# Mutating a minibinder against nitrile hydratase subunit beta

The target, from Bacillales nitrile hydratase subunit beta: MGRSFNPYDDVKIISQIADLKEVDYKNTLVVTALVELLVEKGILSRQEILRKAQELEVDLTLDMLTPQSPTSVRDLN

The starting 80-residue minibinder: MEDLLEELIEIFREIFGDDDLSEIFTEEMYDAIEEFYQAIEDAKNGEAGPDEVVIALFRLVRKLRRIQRRRFLRKILERN

Structure prediction before any mutation:
């Protein structure tokens, strides 16, 4: 049962992973710039944004946690 | 100060560049930017609180991520 290993397939996969990481990096830059704009305009502080994200259990880096039940997760203290 | 919308658009322009920007600024994305802008203006006028601005920020970021994932998936399918 011989399968030829094709290094081109590995390069293609690594290239696709790098492309996805670049997308996430640029999205993070947008979030950072928007937060800085809000702070600069005096509309919000970073602490208010972080506090609200914690109340909703939102991950500020890249929130894939659905807010379906932020209160059911753990506001029981 | 009525130029806040231009400041928002310029953030995207500086980060994404011309080629990516044309695919990101769909009507859907522009609407999300305007909603975020309106939330900021409402907060400045006392018609909304900080929570509404943060929620609009999160909605904008989620929309951007969704658009980018659709672009990435399409690129993969076209390469195959």
């Amino acid at each position: 049962m011989g399968r030829s290993f094709n290094p081109y397939d590995d390069v293609k996969i690594i290239s696709q992973i790098a492309d996805l990481k670049e997308v996430d990096y640029k999205n993070t830059l947008v979030v950072t710039a928007l937060v800085e704009l809000l702070v600069e305009k005096g509309i919000l502080s970073r602490q208010e944004i972080l506090r609200k994200a914690q109340e909703l259990e939102v991950d500020l880096t890249l929130d894939m946690l659905t807010p379906q039940s932020p209160t059911s997760v753990r506001d029981l203290n | 100060m009525e130029d806040l919308l231009e400041e928002l658009i310029e953030i995207f322009r500086e980060i994404f560049g011309d080629d990516d920007l044309s695919e990101i600024f769909t009507e859907e994305m522009y609407d999300a930017i305007e909603e975020f802008y309106q939330a900021i203006e409402d907060a400045k006028n006392g018609e909304a609180g900080p929570d509404e601005v943060v929620i609009a920020l999160f909605r904008l970021v989620r929309k951007l991520r969704r658009i980018q994932r659709r672009r990435f998936l399409r690129k993969i399918l076209e390469r195959n």

The site is largely helical. The target's Val30, Leu34, Leu37 and Leu38 form a hydrophobic strip that continues into a loop at Ile43 and Leu44, with Lys26, Lys41 and Lys52 nearby. The binder meets it with its first, third and fourth helices.

All structures and binding changes here come from computation, not experiment. Each round mutates the current lead, the best design so far. Mutated residues belong to the binder, and the partners they contact belong to the target.

## Round 1

Q: What comes of glutamate in place of both Met1 and Leu4, and methionine in place of Arg65?

A: The variant is inferior by the score and cannot be placed reliably. Leu4 lay against target Leu37, a greasy neighbour that probably suits glutamate poorly.

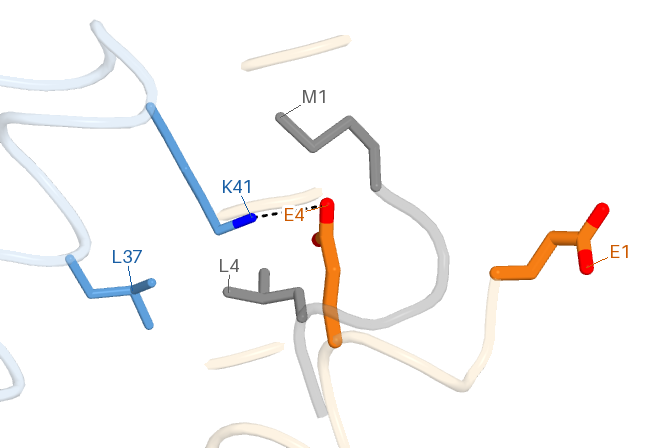
Glutamate in place of Leu4 and Met1 near target Leu37 and Lys41, with old side chains gray, new ones orange and target residues blue. Throughout, dashed lines are the polar contacts of just the one model drawn; the text counts only contacts that most of the models share.

## Round 2

Q: How about arginine in place of Pro50, phenylalanine in place of Leu64 and tyrosine in place of Arg65?

A: Together they are expected to enhance affinity, and are carried forward. The binder shifts. Where proline touched Leu44, Arg50 hydrogen-bonds to Ile43's backbone and forms a salt bridge with Glu48. Both new rings reach Val31, plausibly burying more hydrophobic surface.

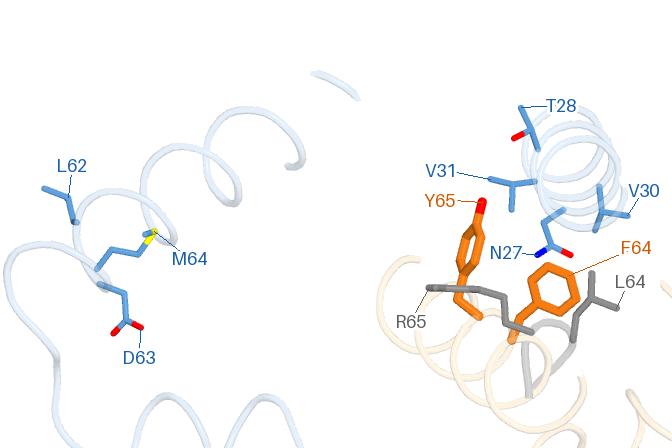
Phenylalanine in place of Leu64 and tyrosine in place of Arg65, near target Asn27, Val30 and Val31.

## Round 3

Q: What follows from arginine in place of Phe12, tyrosine in place of Phe58 and proline in place of Phe72?

A: Predicted affinity falls sharply. The binder moves, and although Tyr58 hydrogen-bonds to Ile49's backbone, Arg12 only grazes Val30, which phenylalanine covered. Proline may also distort the fourth helix.

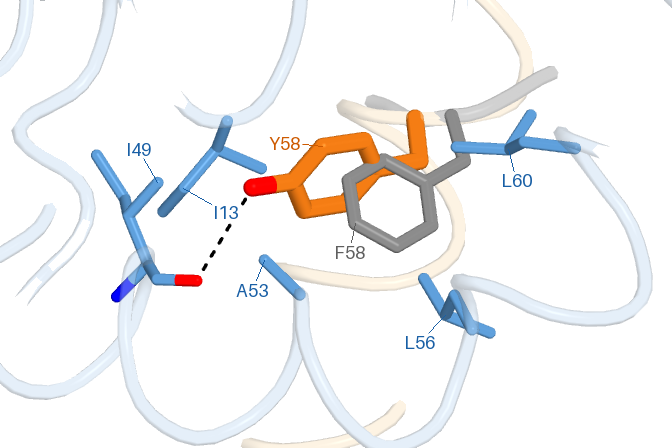
Tyrosine in place of Phe58 near target Ile49 and Ala53, with the old binder overlaid on the new pose.

## Round 4

Q: What about tryptophan in place of Phe36 and isoleucine in place of Gln68?

A: This pair is far inferior by the score, with no dependable pose. Isoleucine cannot keep glutamine's hydrogen bond to Asn27, and tryptophan may crowd Leu38.

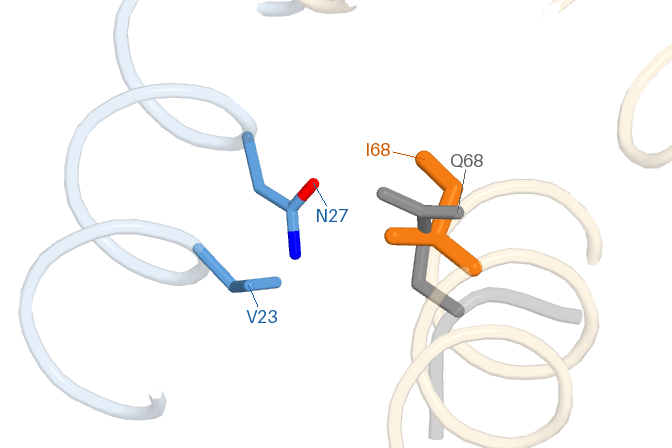
Isoleucine in place of Gln68, overlaid on the earlier pose near target Val23 and Asn27.

## Round 5

Q: How do isoleucine in place of Leu4 and leucine in place of Phe16 fare?

A: They are expected to reduce affinity. Position 4 loses Leu37, while Leu16 retains Lys26 and Val30, perhaps covering them less fully than the ring.

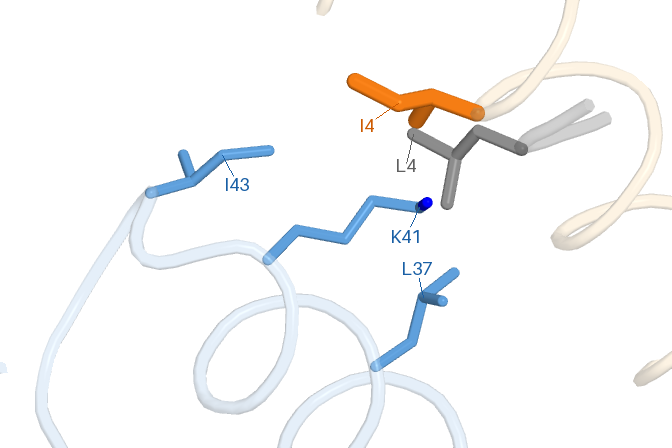
Isoleucine in place of Leu4, near target Leu37, Lys41 and Ile43.

## Round 6

Q: What happens with methionine in place of Val53 and aspartate in place of Leu57?

A: The result is far inferior by the score, and its placement uncertain. Leu57 nestled among target Leu34, Leu38, Leu44 and Ile49, where burying a charge is probably costly.

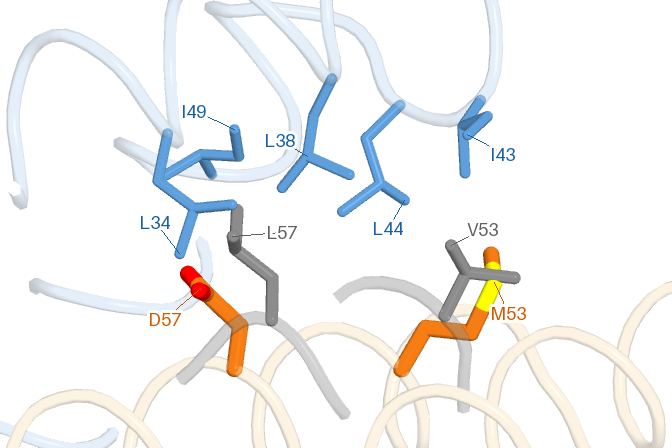
Aspartate in place of Leu57 and methionine in place of Val53, near target Leu38 and Leu44.

## Round 7

Q: And methionine in place of Phe36, with tyrosine in place of Asp51?

A: Predicted affinity drops. Tyr51 trades a salt bridge with target Arg51 for hydrogen bonds to Lys52 and Glu55. Met36 only brushes Leu38, where the ring had rested.

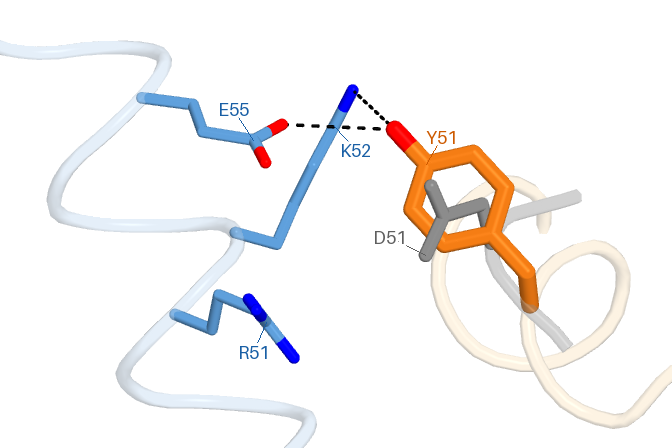
Tyrosine in place of Asp51, near target Arg51, Lys52 and Glu55.

## Round 8

Q: What comes of glycine in place of Asp3 and alanine in place of Val54?

A: The pair is superior by the score and joins the current lead. Ala54 keeps Leu44 and Lys52 but loses Glu48, and position 3 has no lasting partner either way. These contacts do not explain the gain.

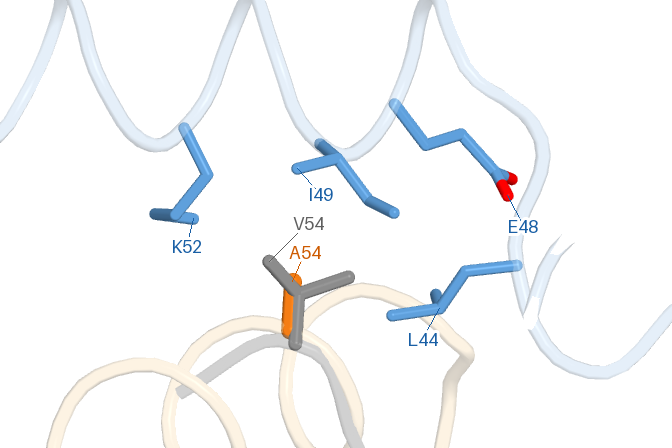
Alanine in place of Val54, near target Leu44, Glu48 and Lys52.

## Round 9

Q: How about methionine in place of both Phe36 and Phe58, and glycine in place of Arg50?

A: They are expected to reduce affinity greatly. Glycine gives up arginine's bonds to Ile43 and Glu48, Met36 scarcely reaches Leu38, and Met58 loses the hydrophobic partners Ile49, Ala53 and Leu56.

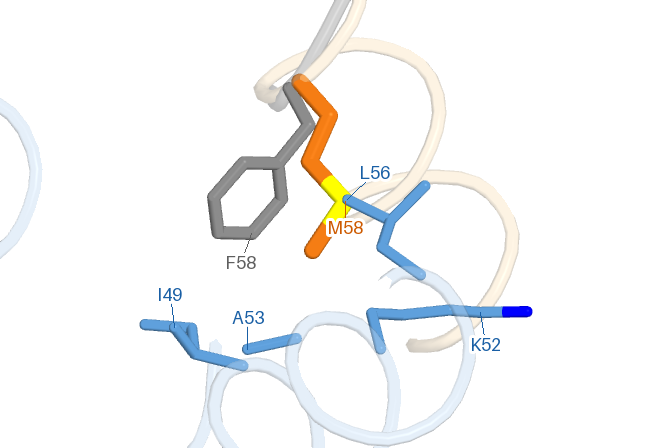
Methionine in place of Phe58 near target Lys52 and Leu56, with the old binder overlaid on the new pose.

## Round 10

Q: What follows from alanine in place of Ile15 and leucine in place of Phe58?

A: Predicted affinity is about level, so the current lead stays. Ala15 largely withdraws from Lys26, Leu29 and Val30, while Leu58 exchanges Ile49 for Val58. Losses and gains may cancel.

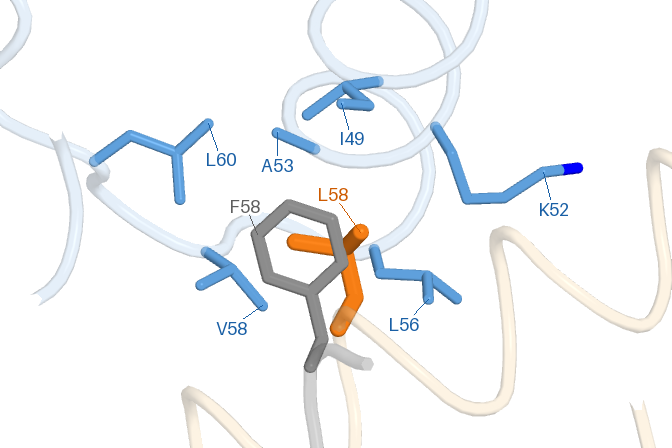
Leucine in place of Phe58, near target Ile49, Ala53 and Val58.

## Round 11

Q: What about valine in place of Phe36, glutamate in place of Arg50 and glutamine in place of Ile76?

A: By the score, this is far inferior. Val36 loses Leu38, and Glu50 puts a like charge beside Glu48. New hydrogen bonds, from Glu50 to Ser45 and Gln76 to Asp19, apparently cannot compensate.

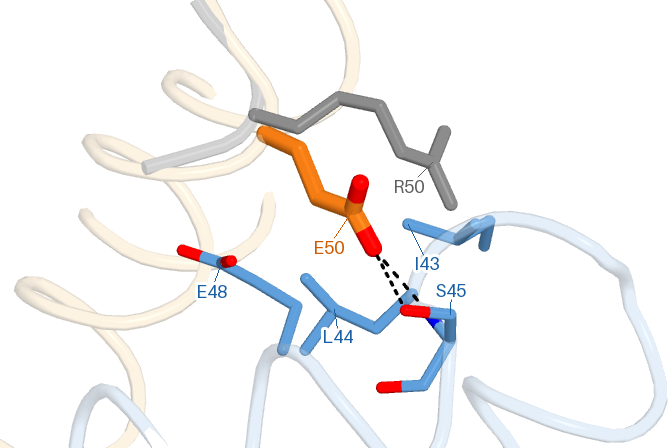
Glutamate in place of Arg50 near target Ser45 and Glu48, with the old binder overlaid on the new pose.

## Round 12

Q: How do serine in place of Met1, valine in place of Ile15 and tryptophan in place of Phe72 fare?

A: They roughly tie with the current lead and are not kept. Ser1 releases Ile43, Val15 still meets Lys26 and Val30, and the ring at 72 moves from Asp19 and Leu20 to Glu22.

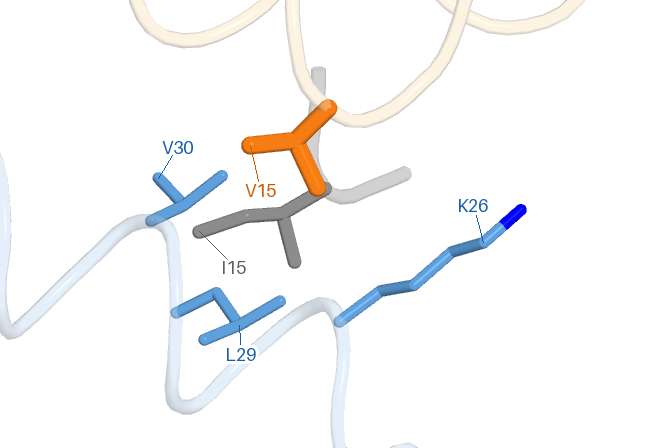
Valine in place of Ile15, near target Lys26, Leu29 and Val30.

## Round 13

Q: What happens with leucine in place of both Ile15 and Tyr65, and glycine in place of Phe36?

A: A large reduction in affinity is expected. The binder shifts, with position 15 losing Val30, position 65 losing Val31 and position 36 losing Leu38. Glycine may also loosen the third helix.

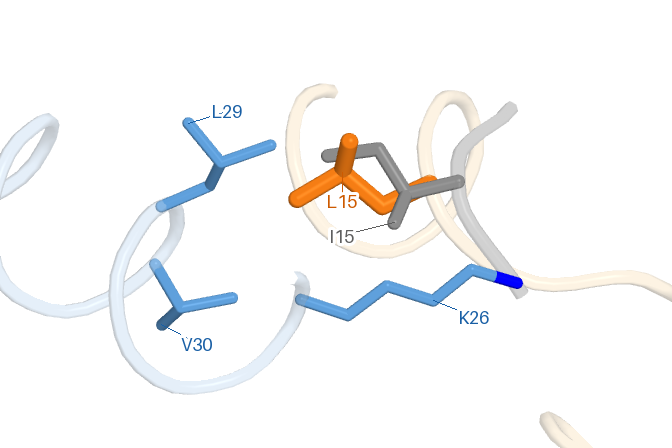
Leucine in place of Ile15 near target Lys26 and Leu29, with the old binder overlaid on the new pose.

## Round 14

Q: And glutamate in place of Ile15, with asparagine in place of Leu57?

A: The variant is far inferior by the score and has no trustworthy pose. Both originals covered hydrophobic surface, so, as in round 6, polarity is the likely problem.

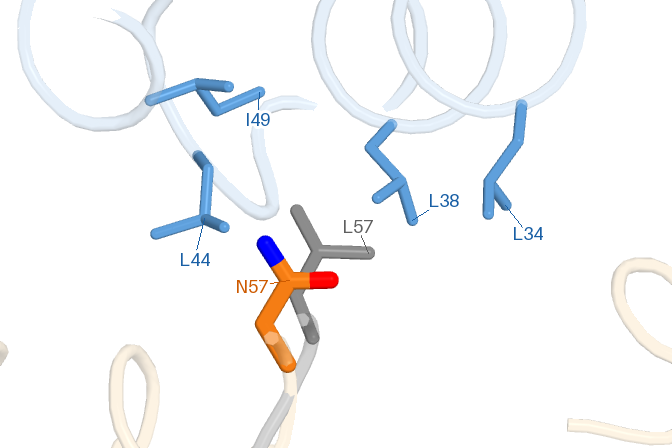
Asparagine in place of Leu57, overlaid on the earlier pose near target Leu34, Leu38 and Ile49.

## Round 15

Q: What comes of serine in place of Met1, leucine in place of Phe58 and asparagine in place of Arg79?

A: The set is expected to enhance affinity and is kept. Leu58 leaves Ile49 and Leu56 for Val58 and Leu60, and binder Arg62 gains a hydrogen bond to target Leu56's backbone. Ser1 and Asn79 lack stable partners. Ser1 and Leu58 each appeared in earlier ties, so credit remains unassigned.

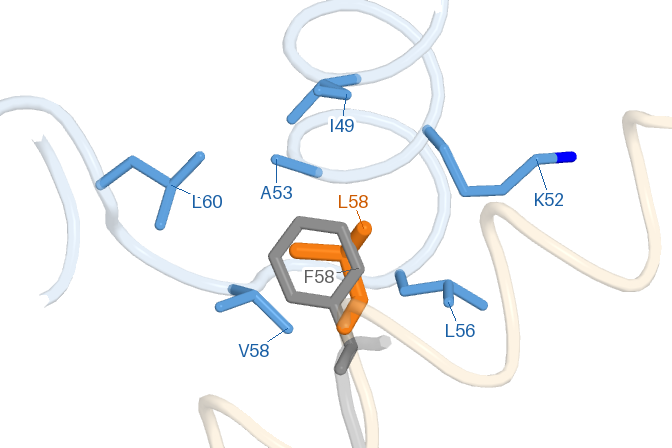
Leucine in place of Phe58, near target Ala53, Val58 and Leu60.

## Round 16

Q: How about glutamate in place of Phe12, phenylalanine in place of Ile15 and glutamine in place of Phe16?

A: Predicted affinity falls steeply. Phe15 still meets Val30 and Gln16 hydrogen-bonds to Asn27, but removing the rings at 12 and 16 probably leaves Val30 poorly covered.

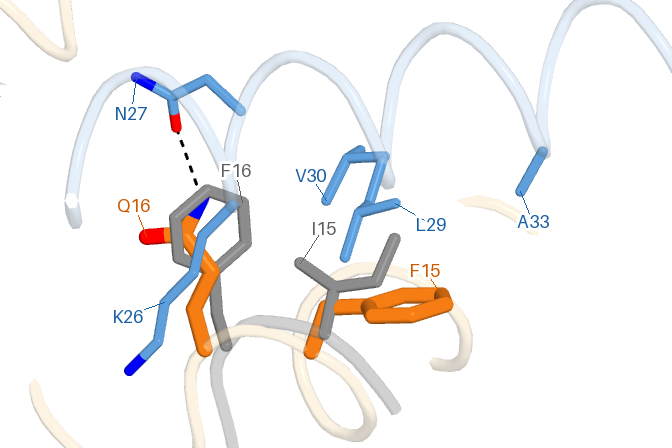
Phenylalanine in place of Ile15 and glutamine in place of Phe16, near target Asn27 and Val30.

## Round 17

Q: What about valine in place of Ile15 and leucine in place of Phe16?

A: Little changes by the score, and the current lead stands. Both smaller side chains stay hydrophobic and keep their partners around Lys26 and Val30.

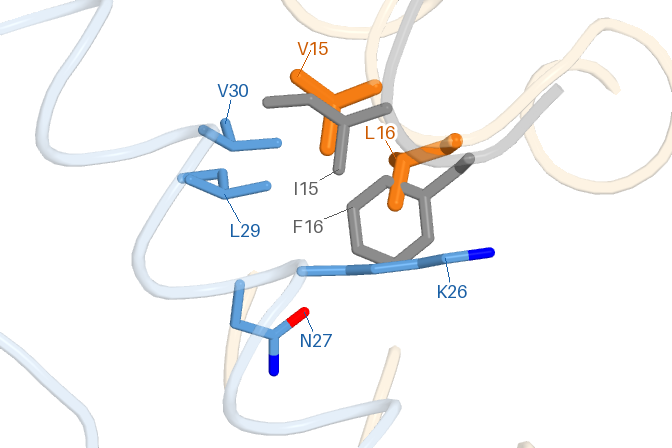
Valine in place of Ile15 and leucine in place of Phe16, near target Lys26 and Val30.

## Round 18

Q: What follows from asparagine in place of Phe16, valine in place of Ala54 and proline in place of Arg66?

A: They are expected to reduce affinity greatly, and the pose is unresolved. Earlier leads carried Val54, so suspicion falls on lost cover for Val30 and a proline within the fourth helix.

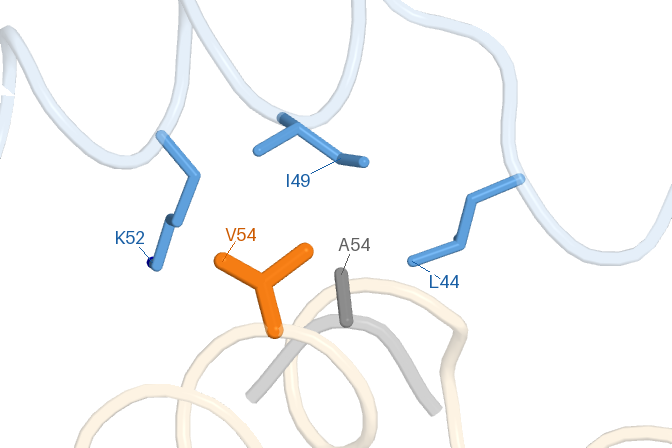
Valine in place of Ala54, near target Leu44, Ile49 and Lys52.

## Round 19

Q: How do isoleucine in place of Leu4 and leucine in place of Ala43 fare?

A: Superior by the score, this variant becomes the current lead. Ile4 loses target Ile43 but, unlike in round 5, keeps Leu37. Binder Leu43 now grazes target Ile43. Such modest changes do not clearly explain the gain.

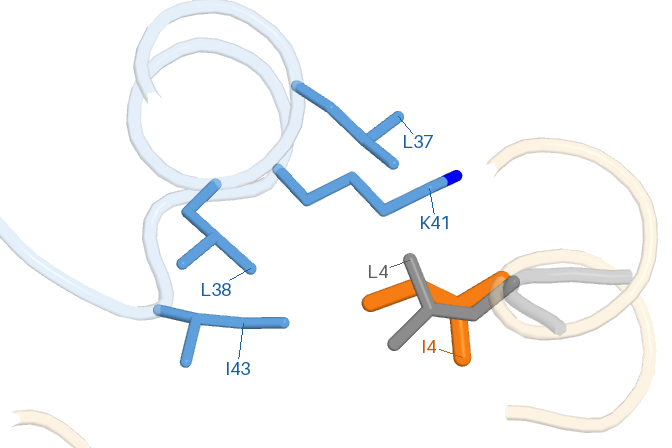
Isoleucine in place of Leu4, near target Leu37, Lys41 and Ile43.

## What this target wants

The best design, from round 19, is far superior to the start by the score: SEGILEELIEIFREIFGDDDLSEIFTEEMYDAIEEFYQAIEDLKNGEAGRDEVAIALLRLVRKFYRIQRRRFLRKILENN

It carries Ser1, Gly3, Ile4, Leu43, Arg50, Ala54, Leu58, Phe64, Tyr65 and Asn79, and its interface is modelled with confidence.

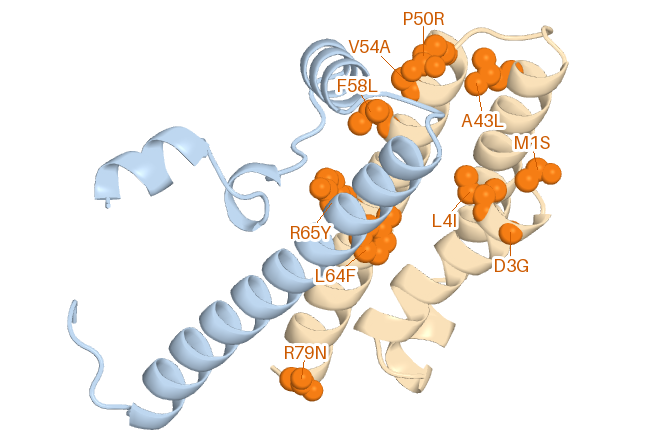
The final complex, with the target pale blue, the binder pale orange and mutated side chains as orange spheres.

Since mutations came in groups, individual preferences are inferences. The predictions favor hydrophobic binder residues along the target's strip: positions 12, 15 and 16 around Val30, Phe36 and Leu57 against Leu38, and rings at 64 and 65 near Asn27. Positions 15, 16 and 58 can accept some smaller hydrophobic side chains. Among polar contacts, they favor Arg50 facing target Glu48 and Gln68 facing target Asn27.

They disfavor polar replacements at binder positions 12, 16 and 57, exchanging Phe36, and new prolines within the fourth helix.